The binder covered a surface of a GNAT-family acetyltransferase from Actinomycetes that was made up of a short helical stretch, the loop following it, and a second loop from much later in the chain.

Target sequence: MEVDMDAVNTSRLSLRPVQLTDLEELYALSRMPEVNLFNPSGPDRSIDEARERLEDWLRDWETDGIGYCTARMLESDAYVGYVGLAARTFRDERVLNLAYRIRPEFQGSGLVTEACRALIEAARPRWSGHRIRVLTKQDNTPSIAVATRLGFTHAPDLDDTPDPGDINLFLDL

Starting binder, a 78-residue minibinder: MNNLEMWAQAKKETAKVLVKYLANPSEKSLKEAVEKVKEILRKYPLTKQQKYFVINFVAGYVPEEVVEEVVKELMKEV

Backbone model:
């Protein structure tokens, strides 16, 4: 079966590139306190801020052919959140940043690991030889556990980079 | 419970306070939320920077017109 970044399914999830029609669900997600426990920037202050962020994510797909996906439950079409690999420059290195946010009711069921694993494997043909980066807070135990299960390695020489409390984990493709 | 665990717990408790406030926002429920956040700031041995994070976290969820008042009130615990 051909693996296409535009149309990834897992056992439970549909993963599709973000679309402008996701705006209301993205904004509502960003407003939930439970998804911002480790987010120093806080929630989107308005739907216009969510729109600007979504438009930037659409540009990622146009520029790089990879980016954030909307995650939905396959059977119900319920909005789960977003998960993605976004191409970024880190210290003159081209990396894929792994990031995600999912609604609280979907947390703790392995859905993030399931989604991330599928997206990583879909990226491997075009991105072999690059690294995937996770930037998270040192107290974000759930995010660290996901990265560990996916085979990421903590880079302690980058602790507190870019900001105090940040840690960096990497996975070679 | 180590310092990272206490910090994580402080953030979780603050989020629960905000969820309750946002479910039924009013002048009364905002005042109750602020008092509960002040209790959290006193309860946990947070660093100054961690307290700033909690205050900024709360500020992201209150109406723009009252942000300065809420921040000023919470800063009493810093």
């Amino acid at each position: 079966m051909e693996v296409d970044m535009d149309a990834v399914n897992t056992s439970r999830l549909s993963l599709r590139p973000v679309q402008l029609t996701d705006l209301e669900e993205l904004y509502a997600l960003s407003r939930m306190p439970e998804v911002n426990l480790f987010n120093p920037s806080g929630p989107d202050r308005s739907i216009d801020e969510a729109r600007e962020r979504l438009e930037d994510w659409l540009r990622d797909w146009e520029t790089d052919g990879i980016g954030y996906c909307t995650a939905r439950m396959l059977e119900s079409d319920a909005y789960v959140g977003y998960v993605g690999l976004a191409a970024r420059t880190f210290r003159d290195e081209r990396v894929l940043n792994l990031a995600y946010r999912i609604r609280p009711e979907f947390q703790g069921s392995g859905l993030v690991t399931e989604a991330c694993r599928a997206l990583i494997e879909a990226a491997r043909p075009r991105w072999s030889g690059h690294r995937i980066r996770v930037l998270t807070k040192q107290d974000n135990t759930p995010s660290i556990a996901v990265a560990t299960r996916l085979g990421f390695t903590h880079a302690p020489d980058l602790d507190d980079t870019p900001d105090p409390g940040d840690i960096n984990l990497f996975l070679d493709l | 419970m180590n310092n990272l665990e206490m910090w994580a717990q402080a953030k979780k408790e603050t989020a629960k306070v905000l969820v309750k406030y946002l479910a039924n926002p009013s002048e009364k429920s905002l005042k109750e939320a602020v008092e509960k956040v002040k209790e959290i700031l006193r309860k946990y041995p947070l660093t100054k920077q961690q307290k700033y994070f909690v205050i900024n976290f709360v500020a992201g969820y209150v109406p723009e017109e009252v942000v300065e008042e809420v921040v000023k009130e919470l800063m009493k615990e810093v």

On the target, the helical stretch presented Pro33 and Glu34, the adjoining loop Asn36 to Pro40, and the later loop Gln138 and Asp139. The binder lay across them with its first and third helices. All structures and binding outcomes described here came from computational prediction, and none was measured. Each mutant carried one swap and was compared with the template, meaning the best design up to that point.

## Val67Ile

Val67, in the binder's fourth helix, had no stable contact with the target. With isoleucine in its place, computed binding went up, and the mutant became the template. Ile67 only grazed the target's Arg45, too little to explain the gain. The extra methyl group may have improved packing within the binder.

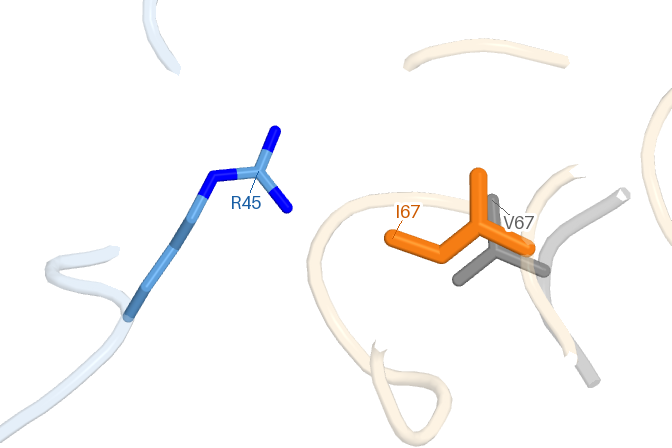
Val67Ile near the target's Arg45, with the old side chain in gray, the new one in orange and target residues in blue. The close-ups each come from a single predicted structure, whose polar contacts are dashed; the text follows the consensus of the predictions, so the two can differ.

## Phe57Tyr

Phe57, in the binder's third helix, rested against the target's Pro33, Asn36 and Leu37. Tyrosine left computed binding about the same and was not adopted. Tyr57 still lay on Pro33 and Asn36 and formed a hydrogen bond to the Pro33 backbone, but it no longer packed against Leu37. The polar gain and the nonpolar loss may have cancelled.

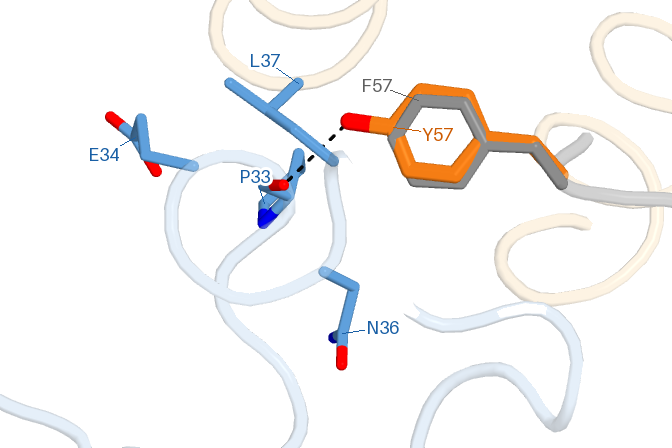
Phe57Tyr with the target's Pro33, Glu34, Asn36 and Leu37.

## Ala15Val

Ala15, in the first helix, sat against the target's Pro33. The valine mutant underperformed in silico and was set aside. Val15 reached Glu34 and Leu37 as well as Pro33, but the binder's Lys11 lost its hydrogen bond to the Leu37 backbone, Phe53 left Asn39, and Phe57 left Leu37. The larger side chain probably acted as a wedge, gaining contacts at its neighbours' expense.

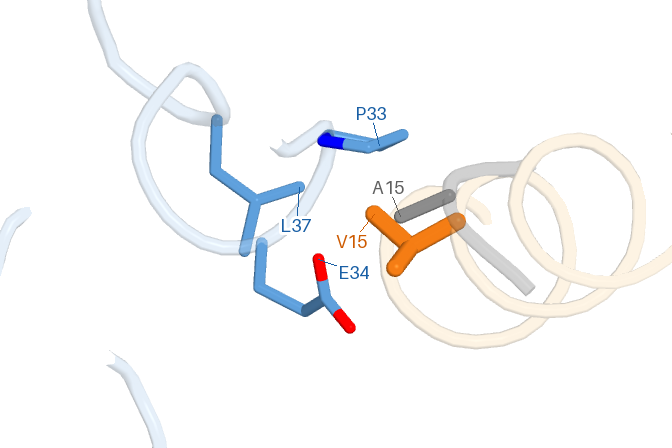
Ala15Val with the target's Pro33, Glu34 and Leu37.

## Phe57Met

Here methionine replaced the Phe57 ring that spanned the target's Pro33, Asn36 and Leu37. The swap was predicted to impair binding severely, so phenylalanine stayed. Met57 merely brushed Leu37, and new contacts from the binder's Phe53 to Phe38 and from Tyr61 to the Arg31 backbone did not compensate. Since tyrosine had been tolerated, the site appeared to need a flat ring, whose broad face a flexible chain could not reproduce.

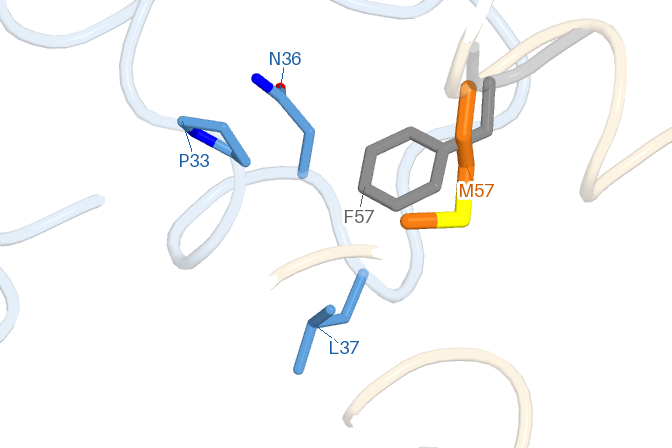
Phe57Met with the target's Pro33, Asn36 and Leu37.

## Val19Trp

Val19, one helical turn beyond Ala15, touched the target's Pro33 and Glu34. The tryptophan mutant came out far behind in the prediction and was dropped. Trp19 kept those contacts, added packing on Met32 and formed a hydrogen bond to Glu34, so the contacts alone did not account for the result. The bulky indole may have been accommodated only with strain.

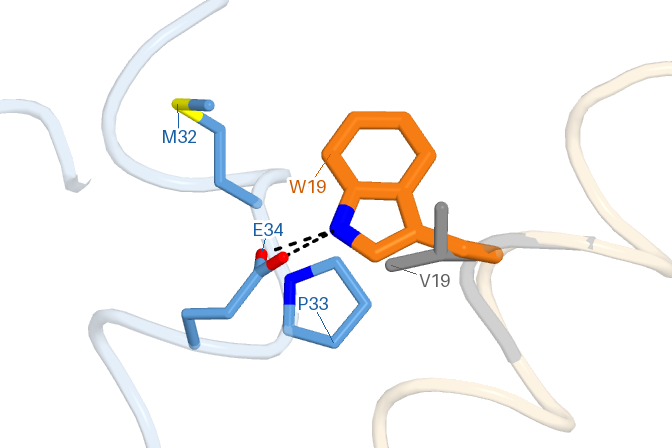
Val19Trp with the target's Met32, Pro33 and Glu34.

## Trp7Phe

Trp7, early in the first helix, lay against the target's Asp139 and was hydrogen-bonded to it. The swap to phenylalanine was computed to be favorable and entered the template alongside Ile67. Phe7 kept the packing without the hydrogen bond, while the binder's Phe53 gained contact with the target's Phe38. The bond was evidently dispensable, and the smaller ring may have let the binder settle better against the target's loops.

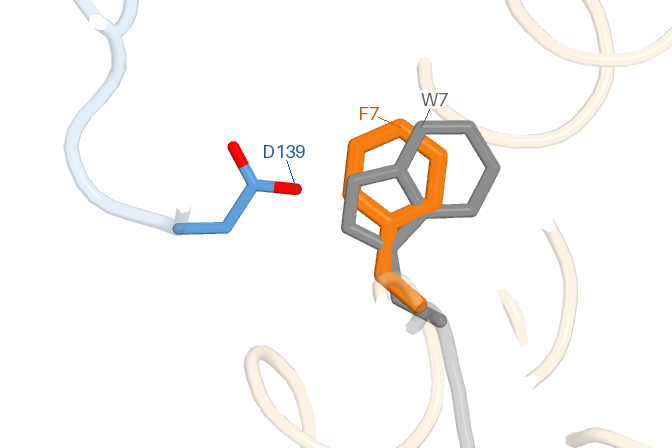
Trp7Phe with the target's Asp139.

## Lys28Glu

Lys28, in the binder's second helix, made no lasting contact with the target. Reversing its charge had no appreciable effect on computed binding, and the template was unchanged. Glu28 was equally detached, so the charge probably lay too far from the interface to matter.

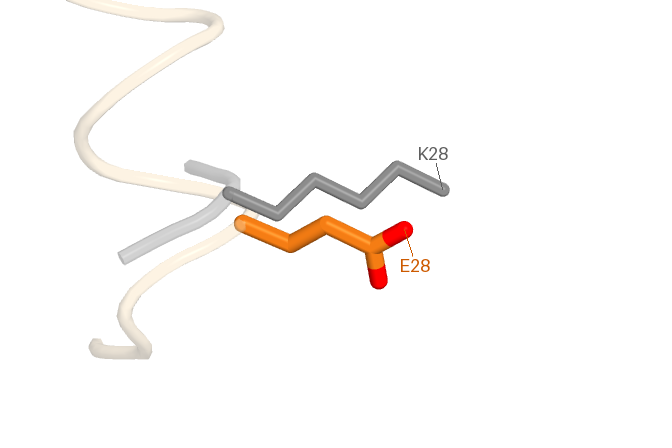
Lys28Glu, with no target residue close enough to be drawn.

## Lys12Gln

Lys12, in the first helix, only skimmed the target's Leu37. The glutamine mutant came out level with the template and was not kept. Gln12 touched Leu37 just as lightly, and the binder's Asn56 gained a hydrogen bond to the Pro40 backbone without evident benefit. This peripheral position did not seem to need a positive charge.

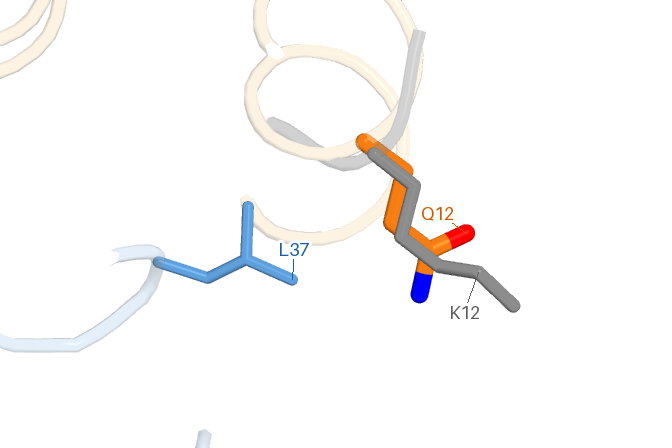
Lys12Gln with the target's Leu37.

## Phe7Met

The template's Phe7, which leaned on the target's Asp139, was exchanged for methionine. Computed binding went down, and the swap was rejected. Met7 hardly reached Asp139, although Asn56 again bonded to the Pro40 backbone. Weaker contact with the later loop was the likely cost.

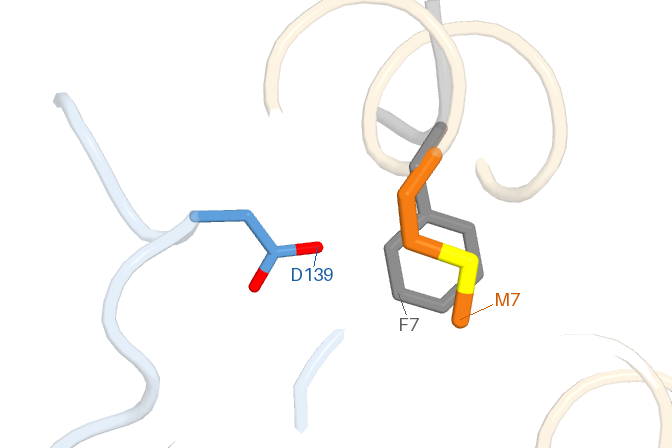
Phe7Met with the target's Asp139.

## Tyr61Phe

Tyr61, in the third helix, packed against the target's Arg31, Met32, Pro33 and Pro43, with hydrogen bonds to Asn36 and the Met32 backbone. Removing its hydroxyl was neutral in silico, and tyrosine was retained. Phe61 lost the hydrogen bonds but kept the packing and also lay against Asn36. The ring therefore seemed to supply most of this residue's contribution. A hydroxyl must shed water to bond at an interface, so its net value can be small.

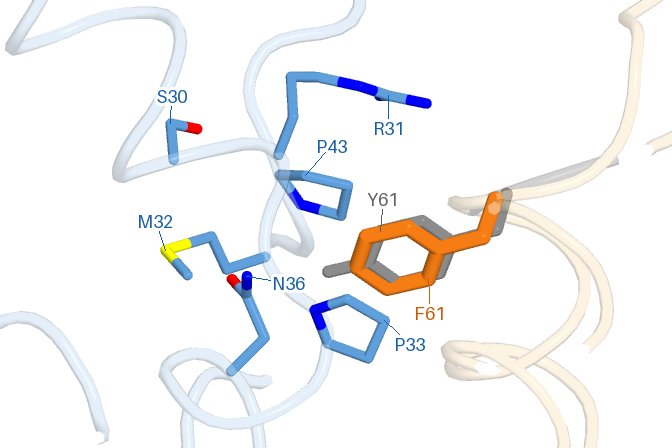
Tyr61Phe with the target's Ser30, Arg31, Met32, Pro33, Asn36 and Pro43.

## Leu22Phe

Leu22, late in the first helix, was among the binder side chains gathered around the target's Pro33. Phenylalanine was computed to be strongly unfavorable there and was not carried forward. Phe22 lost Pro33 and made only glancing contact with Arg31. The rigid ring probably could not fit where the branched leucine had, leaving that side of the proline uncovered.

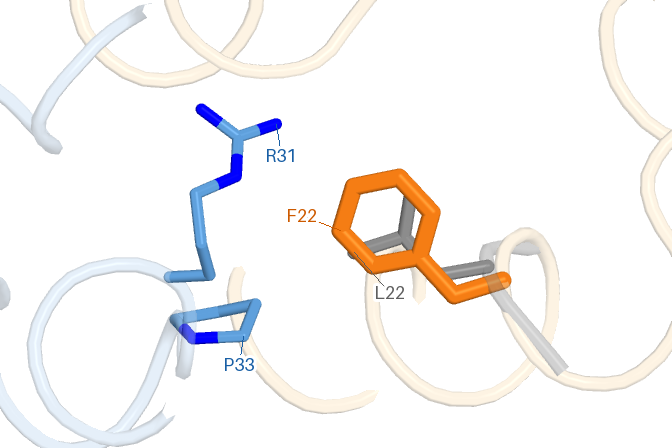
Leu22Phe with the target's Arg31 and Pro33.

## Phe7Gln

Glutamine put a polar side chain where the Phe7 ring had met the target's Asp139. The prediction barely changed, and Phe7 remained in the template. Gln7 still packed against Asp139, while the binder gained the hydrogen bond from Asn56 to the Pro40 backbone and lost that from Lys11 to the Leu37 backbone. Set beside methionine, this suggested that staying in contact with Asp139 mattered more than being aromatic or hydrophobic.

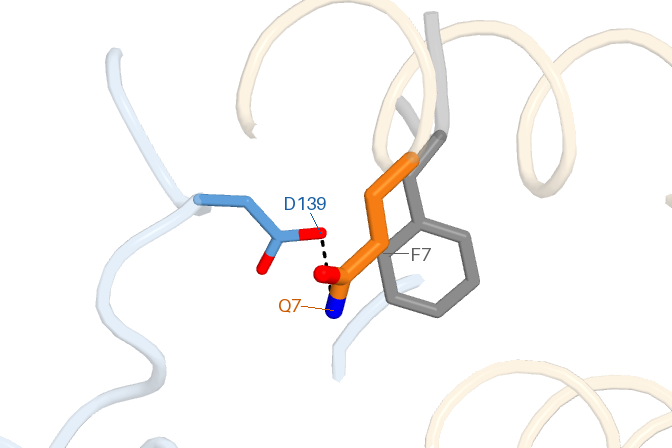
Phe7Gln with the target's Asp139.

## Ala8Leu

Ala8, in the first helix, made only marginal contact with the target's Asp139. The leucine mutant outperformed the template in silico and replaced it, bringing Leu8 together with Phe7 and Ile67. Leu8 reached the target's Phe38 and packed against it. The longer aliphatic chain probably buried aromatic surface that alanine had been too short to cover, and it did so without displacing other contacts.

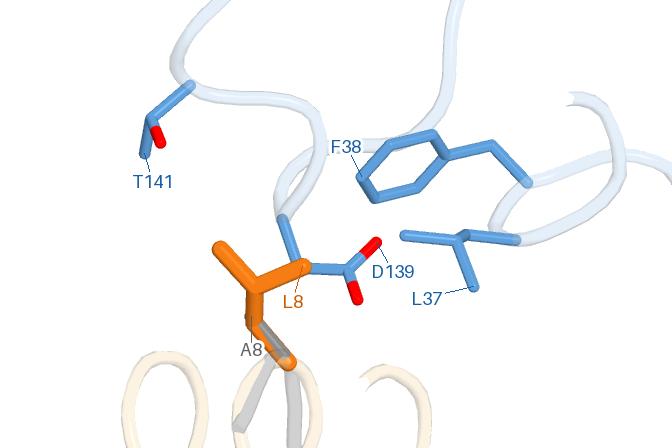
Ala8Leu with the target's Leu37, Phe38, Asp139 and Thr141.

## Phe7Met beside Leu8

Methionine was again substituted for Phe7, which still rested on the target's Asp139 in the new template. This time computed binding went down sharply, and the mutant was discarded. Met7 once more scarcely touched Asp139. The binder's Phe53 also lost Leu37 and Asn39, and Ala59 lost its backbone hydrogen bond to Arg45, although Tyr61 gained a bond to the Arg31 backbone. The disturbance had apparently spread to the third helix, which could explain the larger penalty.

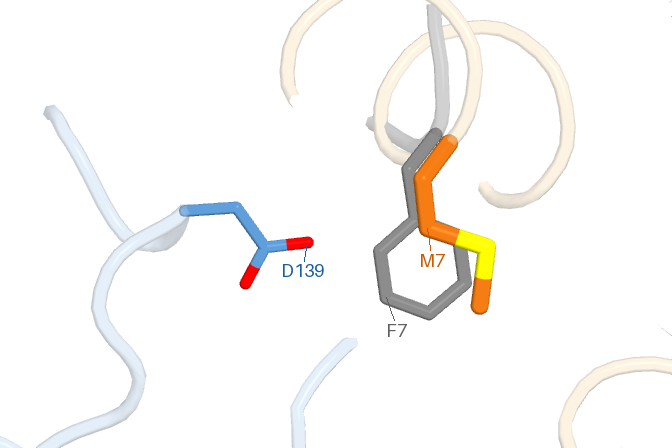
Phe7Met in the Leu8 template, with the target's Asp139.

## Ala15Phe

The methyl group of Ala15, lying against the target's Pro33, was enlarged to a benzyl group. This was predicted to impair binding greatly, and alanine was kept. Like valine, Phe15 touched Pro33, Glu34 and Leu37, but now the binder's Leu4 and Phe7 lost Asp139, and Val19 lost Glu34. Losses on both sides of the swap suggested that the ring had levered the first helix away from the target. The penalty had grown with side-chain size, as expected of a tight space.

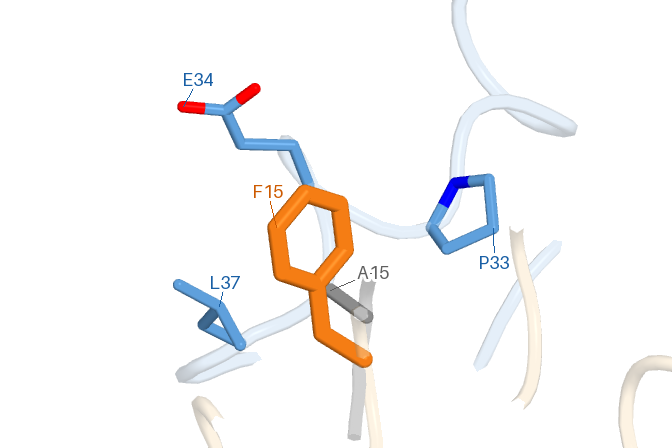
Ala15Phe with the target's Pro33, Glu34 and Leu37.

## Val62Ala

Val62, in the loop after the third helix, was hydrogen-bonded through its backbone to the target's Arg45. Shortening it to alanine left computed binding essentially unchanged, and the template stood. Ala62 made the same bond, while the binder's Tyr61 lost its packing on Met32 and gained a bond to the Arg31 backbone. The swap was presumably tolerated because the link to Arg45 did not involve the side chain.

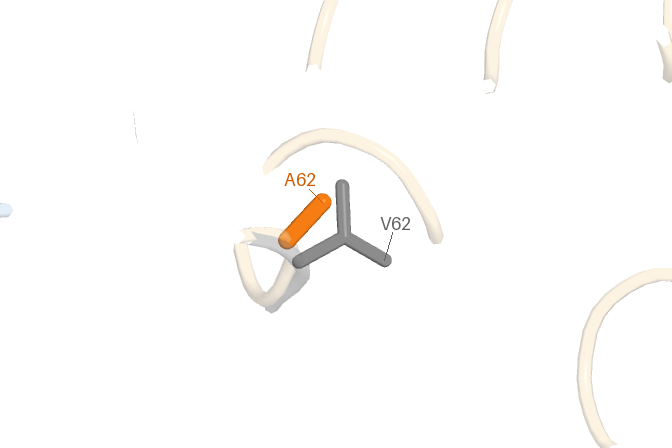
Val62Ala, with no target residue close enough to be drawn.

## Phe7Tyr

A hydroxyl was added to the Phe7 ring that lay against the target's Asp139. The mutant tied with the template in the prediction and was not taken up. Tyr7 packed against Asp139 as phenylalanine had, with no stable hydrogen bond to it, so the hydroxyl apparently added little.

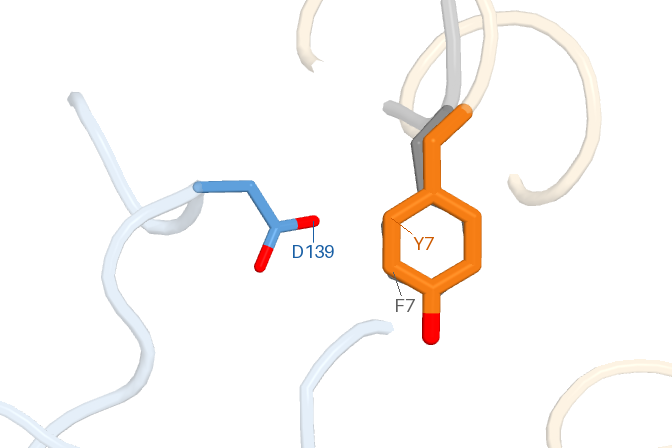
Phe7Tyr with the target's Asp139.

## The final design and its interface

The best design was Trp7Phe/Ala8Leu/Val67Ile. It came out far ahead of the starting binder in the prediction, and its interface was modelled with confidence.

Final sequence: MNNLEMFLQAKKETAKVLVKYLANPSEKSLKEAVEKVKEILRKYPLTKQQKYFVINFVAGYVPEEVIEEVVKELMKEV

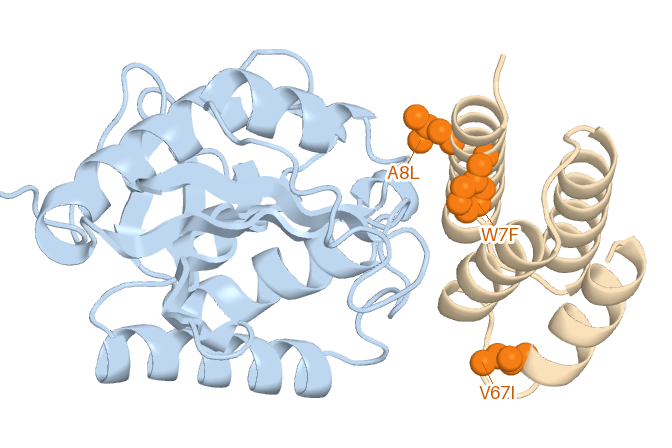
The whole final complex, with the target in pale blue, the binder in pale orange and the side chains of Trp7Phe/Ala8Leu/Val67Ile as orange spheres.

The predictions favored a close nonpolar fit around the target's Pro33, supplied by the binder's Ala15, Leu18, Val19, Leu22, Phe57 and Tyr61. Position 15 did best as alanine, and positions 19 and 22 with their original aliphatic side chains. Position 57 called for an aromatic ring, and position 61 accepted either tyrosine or phenylalanine.

Along the target's loops, the predictions favored leucine at binder position 8 to cover Phe38, and a side chain at position 7 that stayed against Asp139 without tryptophan's bulk: phenylalanine, tyrosine or glutamine. Leu4 also touched the later loop, Phe53 covered Leu37 to Pro40, and Lys11 joined the loops through a salt bridge to Asp139 and a hydrogen bond to the Leu37 backbone, though none of these was varied. The target's Arg45 was held by the backbone of binder residues 59, 60 and 62, and isoleucine was preferred to valine at nearby position 67. Positions 12, 28 and 62 tolerated the swaps tried.

The predictions argued against added bulk at binder positions 15, 19 and 22, and against methionine at 7 or 57. They gave no reward for extra side-chain hydrogen bonds as such, and favored a larger side chain where it reached uncovered hydrophobic surface while leaving its neighbours in place.